# Side-chain swaps in a minibinder against a sugar isomerase

The target was a sugar isomerase from Amycolatopsis orientalis.

Target sequence: MTQAKRVAKPWGEERWLVPEGSPFGFKMIVVRKGNRTSLQYHEEKEEANLVLRGEGRLIFAETPNAPRAAYPLAPGDIVRVVPGQVHRIEATADIVLIEVSTPELDDVIRLEDDTGRKHGRIQQEHHD

Starting binder: METERERERERLRERRLDRIEEMAQRLAEIALESGGSFDVFLELFMRIARELVELERELEEEEEEEEEEEEEERRR

Structure prediction before any mutation:
């Protein structure tokens, strides 16, 4: 069996299900209970995330300067994000997401990050 | 005793994640072989999303049943 590329994150992990350079991105994302992803947006990347398991909330704003709101997340919910929309996943139980996206996998602008990470790819998270 | 139970729960979770990864990779392989774009694959993904969620629900129910059986065994 072929194993996905695993990318360690301070809040959990990603498993990249297609090779880099593919015409789309496809990932499995695990956010550990009590953790959250960065508050971020994309300049070109568009994505959809299906909640497969767990529970949490989506922090969302239409633009970086717009008011932020929180929405509950439960299995079956789908989060669509287009360029410019600010989003963050907060896990109240271990949450598993499946993400399909356009292929701009380094396209991330972090507005807030619990560990102080900057924009784009964080090389230390990519091992092998 | 509690350490062993914790290890078993983690093994079950990892197995579930591995099975889901395998299914999702197979779906991605089909999409890549057909020359699919993001828009085409997203539409396919949305069509099967319910089945993926139901698989996770079934696995969750199995995990809960196993935990109940383990708790009963500890009480005896």
């Amino acid at each position: 069996m072929t194993q996905a590329k695993r990318v360690a994150k301070p809040w959990g992990e990603e498993r990249w299900l297609v090779p880099e350079g593919s015409p789309f991105g496809f990932k499995m994302i695990v956010v550990r209970k009590g953790n959250r992803t960065s508050l971020q947006y994309h300049e070109e990347k568009e994505e959809a995330n299906l909640v497969l398991r767990g529970e949490g909330r989506l922090i969302f704003a239409e633009t970086p300067n717009a008011p932020r709101a929180a929405y509950p997340l439960a299995p079956g919910d789908i989060v669509r994000v287009v360029p410019g929309q600010v989003h963050r996943i907060e896990a109240t139980a271990d949450i598993v997401l499946i993400e399909v996206s356009t292929p701009e996998l380094d396209d991330v602008i972090r507005l807030e990050d619990d560990t102080g990470r900057k924009h784009g790819r964080i090389q230390q998270e990519h091992h092998d | 005793m509690e350490t062993e139970r914790e290890r078993e729960r983690e093994r079950l979770r990892e197995r579930r994640l591995d099975r889901i990864e395998e299914m999702a990779q197979r779906l991605a392989e089909i999409a890549l072989e057909s020359g699919g774009s993001f828009d085409v694959f997203l539409e396919l993904f949305m069509r099967i999303a319910r089945e993926l969620v139901e698989l996770e629900r079934e696995l969750e129910e199995e995990e809960e049943e196993e935990e109940e059986e383990e708790e009963e065994e500890r009480r005896r």

All structures and binding effects were predicted rather than measured, and they could be mistaken.

## The two helices and the target's strands

In essence, E21D+L52V sharply reduced predicted binding. On binder helix 1, Glu21 had formed a salt bridge with target Arg15 and a hydrogen bond to the backbone of target Ala4. On helix 2, Leu52 had rested against target Leu50. The variant had no reliable pose, so although shorter side chains may have fallen short of these partners, neither swap could be singled out. The starting design remained the running best.

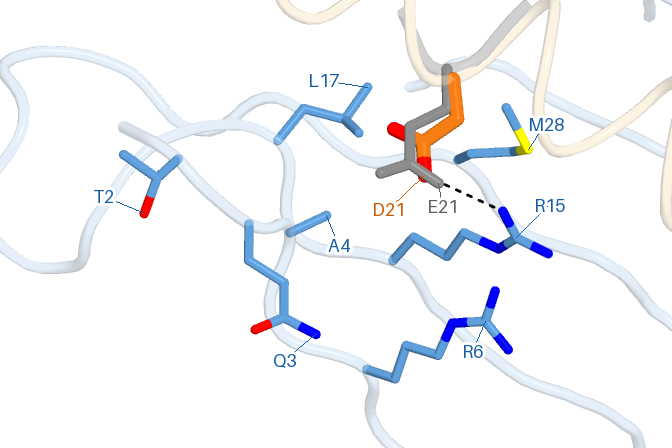
E21D near target Ala4, Arg6 and Arg15, with the old side chain gray, the new one orange and target residues blue. These views use one predicted model apiece and draw its polar contacts as dashes; the text follows the consensus of the predictions, so the two can differ.

The model suggested that A24L left affinity higher than before. Ala24, on binder helix 1, had touched only target Phe26, whereas leucine also reached target Leu17 and Ile98. The larger side chain probably filled hydrophobic space that a methyl group had left open. This variant became the running best.

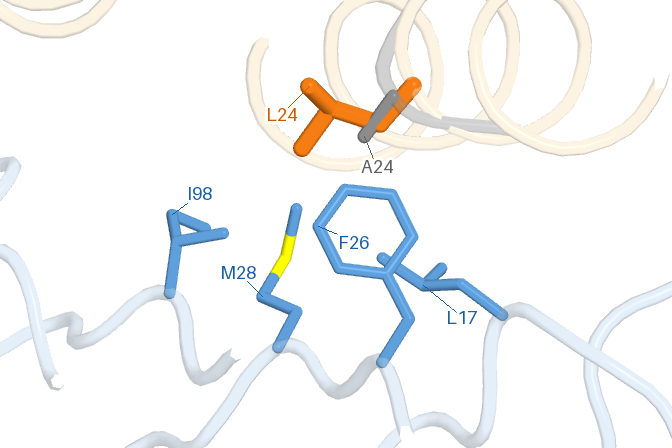
A24L among target Leu17, Phe26, Met28 and Ile98.

With F41A, the binder was expected to bind less readily. The ring of Phe41, on helix 2, had spanned target Phe24, Phe26 and Val100, but alanine retained only Phe24. Removing the ring likely left this nonpolar patch poorly covered, and the swap was dropped.

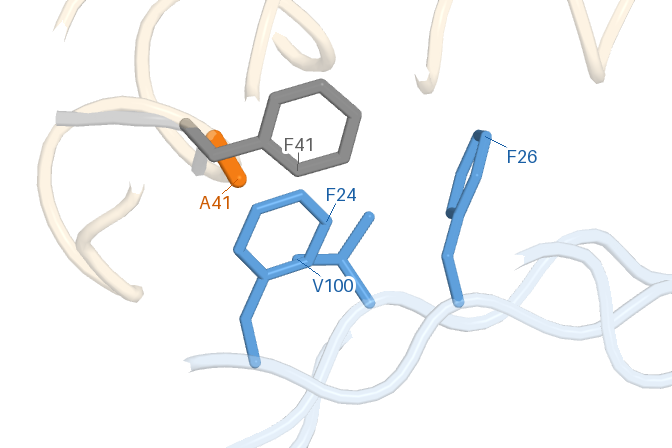
F41A beside target Phe24, Phe26 and Val100.

According to the prediction, the E21K variant bound far worse than the running best. Lysine held no stable target contact, giving up the bonds of binder Glu21 to target Arg15 and Ala4. Binder Asp18 also lost its salt bridge with target Arg6. A positive charge appeared ill suited to this arginine-bearing edge, so Glu21 stayed.

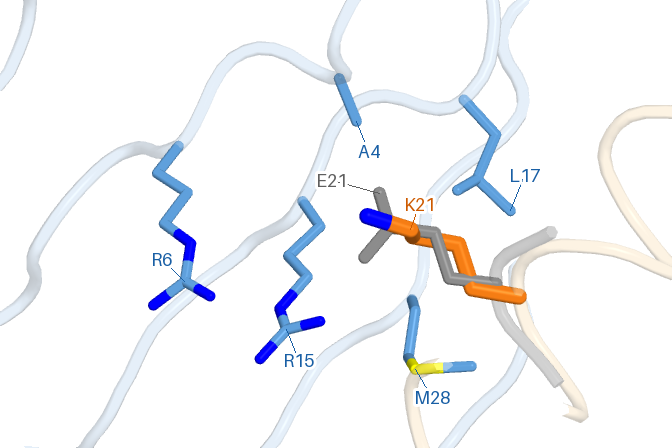
E21K near target Ala4, Arg6 and Arg15.

## The hydrophobic face and its margins

The net effect of A49M was to reduce predicted binding. Both alanine and methionine at this helix 2 position lay against target Leu50, so the added length found no new partner, and binder Val53 lost touch with target Leu52. Crowding was a possible cause, and Ala49 was retained.

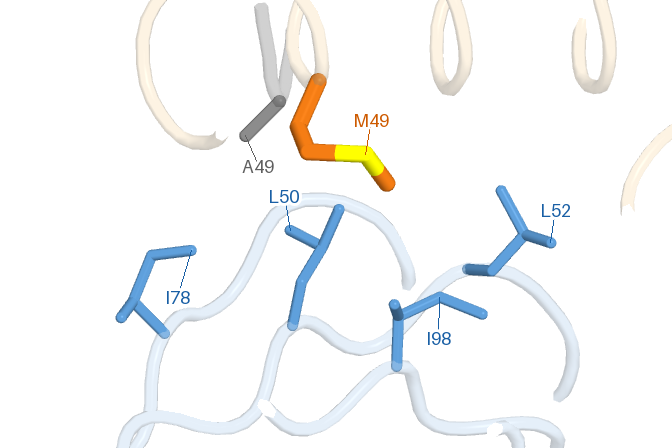
A49M near target Leu50, Leu52, Ile78 and Ile98.

Modelling indicated that F45H left affinity much lower than before. Phe45, on binder helix 2, had nestled among target Phe26, Leu50, Ile98 and Val100. Histidine lost Phe26 and gained a hydrogen bond to the Ile98 backbone. That bond probably could not repay the cost of placing a smaller, polar ring in such hydrophobic surroundings, and the swap was discarded.

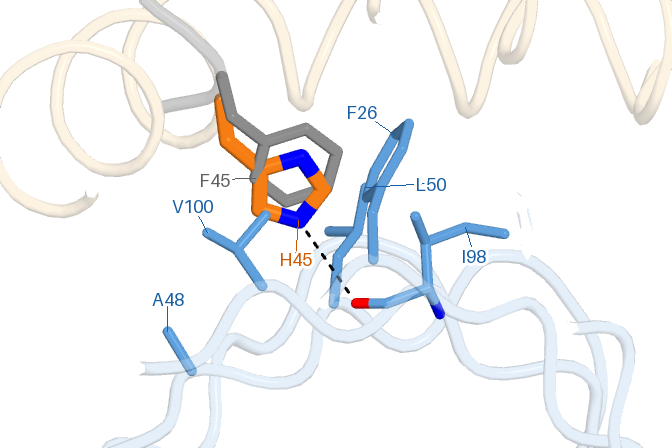
F45H among target Phe26, Leu50, Ile98 and Val100.

Carrying A28I+E56F, the binder was predicted to engage the target less readily. On helix 1, Ile28 added target Leu17 and Val18 to alanine's contact with Phe26. On helix 2, Phe56 kept target Leu52 but gave up glutamate's salt bridge with Arg53. The pose shifted, and binder Glu14 lost its bridges to target Arg6 and Arg15. These losses may have outweighed the new packing, and neither swap was kept.

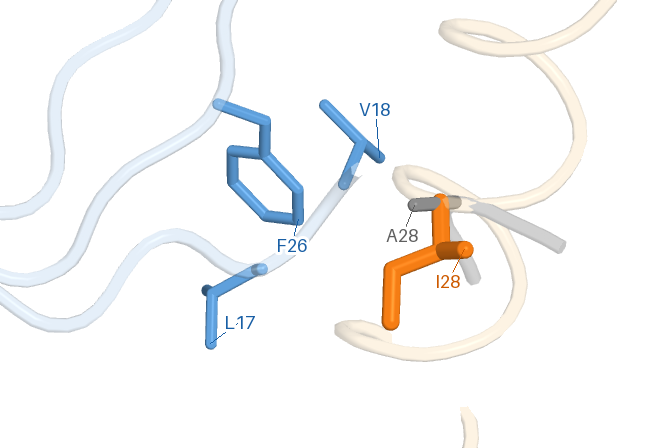
A28I beside target Leu17, Val18 and Phe26.

In the prediction, the F45Y variant bound about as well as the running best. Like histidine, tyrosine lost target Phe26, so that loss alone was unlikely to explain the histidine result. It kept target Leu50, Ile98 and Val100, added Ala48, and hydrogen-bonded to the backbones of Ala48, Leu50 and Ile98. A six-membered ring with a satisfied hydroxyl seemed acceptable here, but binder Phe45 stayed.

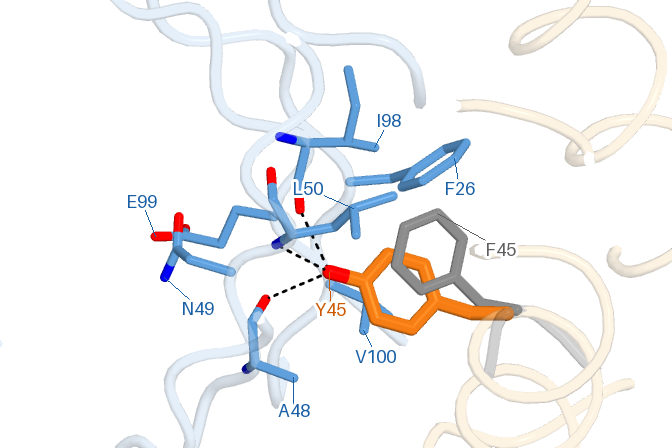
F45Y among target Ala48, Leu50, Ile98 and Val100.

E29H+A31F, both on helix 1, essentially left predicted binding as it was. Binder His29 settled against target Met1, which glutamate had only grazed, and Phe31 met target Phe24 as alanine had. Extra bulk against these loop residues brought no evident benefit, and the pair was not carried forward.

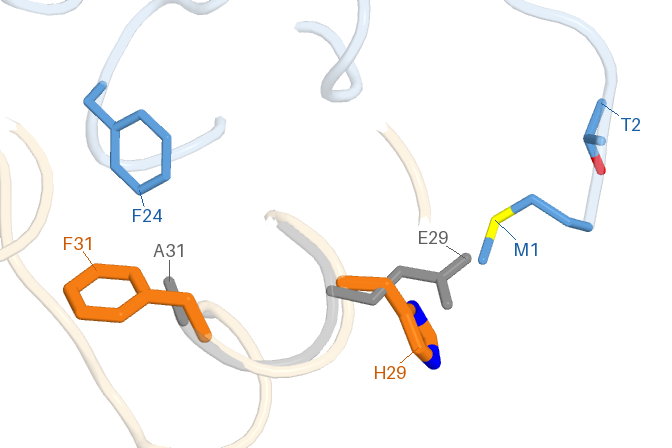
A31F and E29H near target Met1, Thr2 and Phe24.

The model suggested that E4R left affinity roughly where it was. Neither glutamate nor arginine at this position, early in binder helix 1, made a lasting target contact. The charge reversal was probably too remote to matter, and the running best was unchanged.

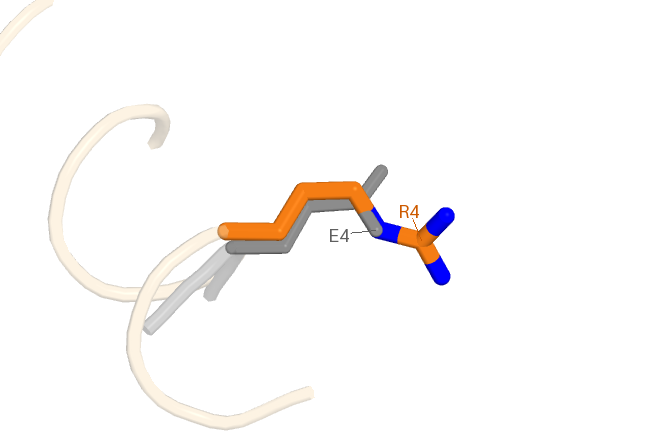
E4R, with no target residue close enough to be drawn.

With A28E+F41Y, the binder was expected to bind far less readily. Binder Glu28 put a charge against nonpolar target Val18 and Phe26, while Tyr41 kept target Phe24 and Val100 but lost Phe26. Binder Glu21 also let go of target Ala4. Partly burying either new polar group could have been costly, but their effects were not separated, and both swaps were dropped.

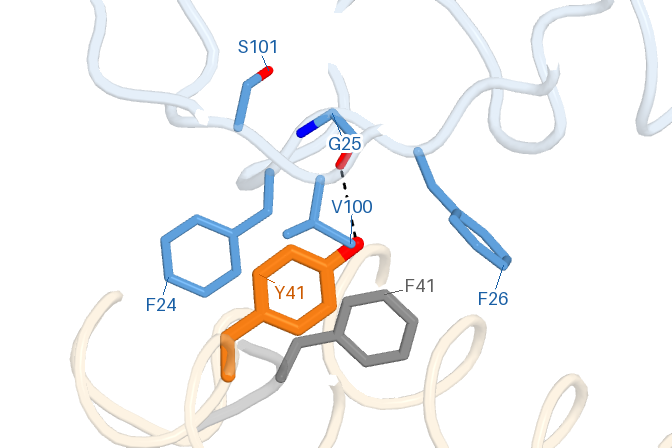
F41Y beside target Phe24, Phe26 and Val100.

According to the prediction, the L24I+E60R variant bound worse than the running best. Binder Ile24 touched the same target residues as leucine, although Glu21 lost its hold on target Ala4. On helix 2, Arg60 brought a like charge against target Arg53, which glutamate had only brushed. Repulsion, isoleucine's different branching or both may have been responsible, and neither swap was adopted.

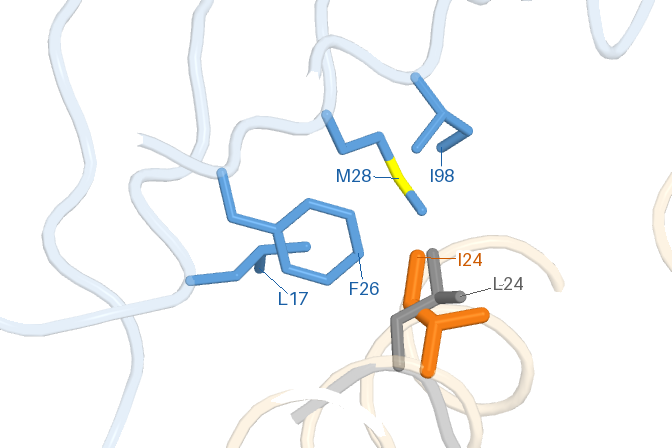
L24I among target Leu17, Phe26, Met28 and Ile98.

## Around target Arg53 and Leu50

The basic effect of R16N was to boost predicted binding. Arg16, on binder helix 1, had sat close to the like charge of target Arg53. Asparagine made no persistent target contact, while binder Arg13 and Glu60 now lay against Arg53. Relief of repulsion was the likeliest explanation. This variant, carrying A24L+R16N, became the running best.

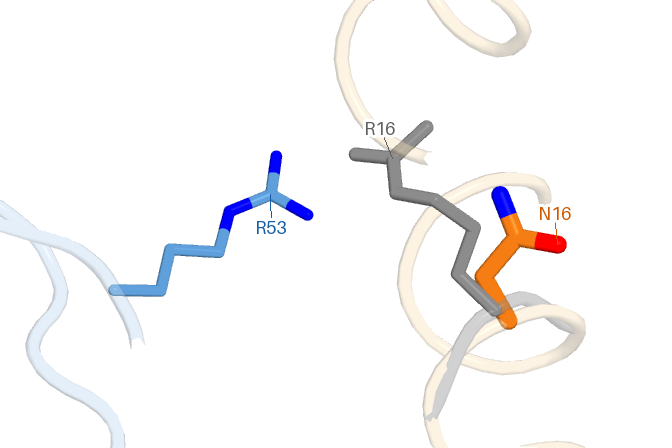
R16N near target Arg53.

Modelling indicated that E56D left affinity about where it was. Aspartate preserved both the contact of binder Glu56 with target Leu52 and its salt bridge with target Arg53, while several helix 1 contacts rearranged. The site apparently tolerated either length of acid, and the swap was not taken up.

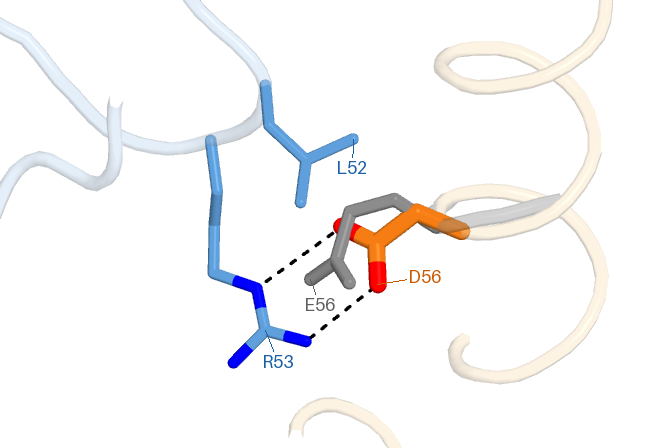
E56D beside target Leu52 and Arg53.

Given F45V, the binder was predicted to bind less readily. Valine reached only target Val100, losing the ring's contacts with target Phe26, Leu50 and Ile98. Being hydrophobic was apparently not enough without the size to fill this site, so binder Phe45 remained.

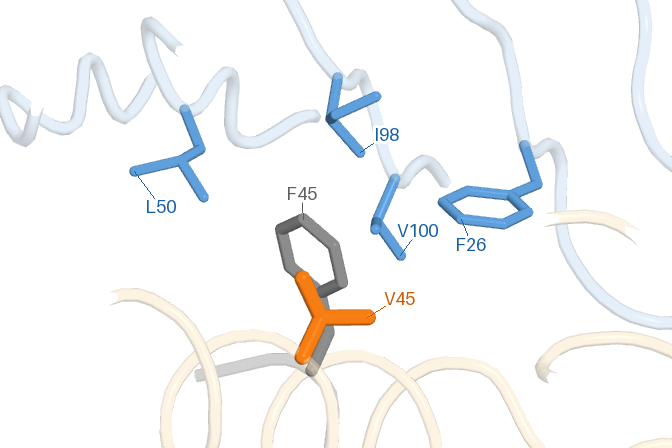
F45V among target Phe26, Leu50, Ile98 and Val100.

In the prediction, the F45W+E60P variant bound worse than the running best. Binder Trp45 retained all of phenylalanine's partners, whereas Pro60 lost glutamate's salt bridge with target Arg53. Proline may also have disturbed helix 2, and the larger ring may have fitted less well. Tryptophan was not tested alone, so the cause stayed open, and both swaps were set aside.

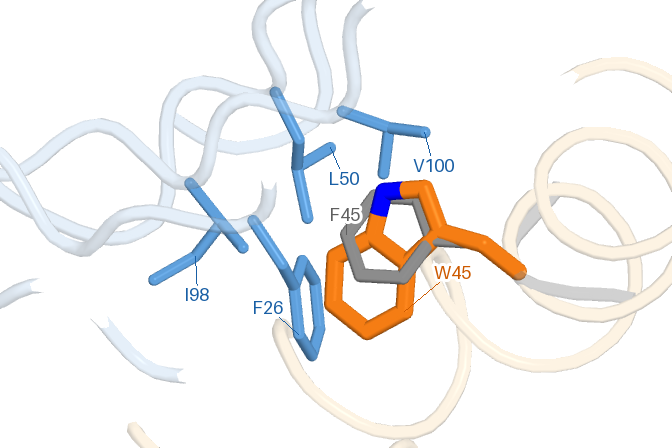
F45W among target Phe26, Leu50, Ile98 and Val100.

Taken together, V53L+E56S boosted predicted binding. On helix 2, Leu53 kept valine's contacts with target Leu50, Pro75 and Gly76 and added target Leu52. Ser56 stayed against target Leu52 and replaced glutamate's salt bridge to Arg53 with a hydrogen bond, while binder Glu60 lost its own bridge to that arginine. Fuller nonpolar packing may have offset these losses, though neither swap could be credited alone. Both were carried forward.

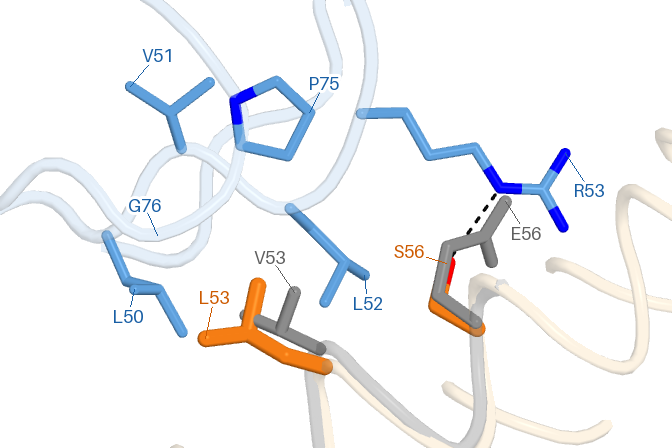
V53L and E56S near target Leu50, Leu52, Arg53, Pro75 and Gly76.

## The complex and the target's preferences

The best design overall carried R16N+A24L+V53L+E56S. It was predicted to bind far better than the starting design, with a confidently modelled interface.

Final binder: METERERERERLRERNLDRIEEMLQRLAEIALESGGSFDVFLELFMRIARELLELSRELEEEEEEEEEEEEEERRR

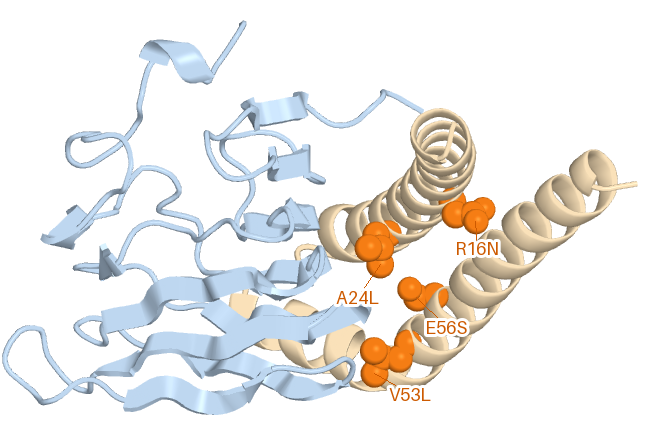
The whole final complex, with the target pale blue, the binder pale orange and side chains that differ from the start as orange spheres.

The predictions favored a well-fitted hydrophobic center. They preferred leucine to alanine at binder position 24, against target Leu17, Phe26 and Ile98, and phenylalanine to alanine at 41, over target Phe24, Phe26 and Val100. Position 45 did best with phenylalanine or tyrosine, less well with valine and much less well with histidine. Alanine was preferred to methionine at 49, and both variants that enlarged Ala28 fared worse, though each included another swap. Binder Leu17, Ile20, Leu32 and Phe38 extended the nonpolar contact but were never varied.

At the edges, the predictions favored acids facing target Arg6 and Arg15, supplied by binder Glu14, Asp18 and Glu21, of which only Glu21 was tested. Near target Leu52 and Arg53, they favored neutral asparagine at binder position 16 and leucine at 53 paired with serine at 56, so a salt bridge from 56 appeared dispensable. The changes to avoid, on these predictions, were a positive charge at 16 or 21, small side chains at 41 or 45, a small polar ring at 45 and added bulk at 49.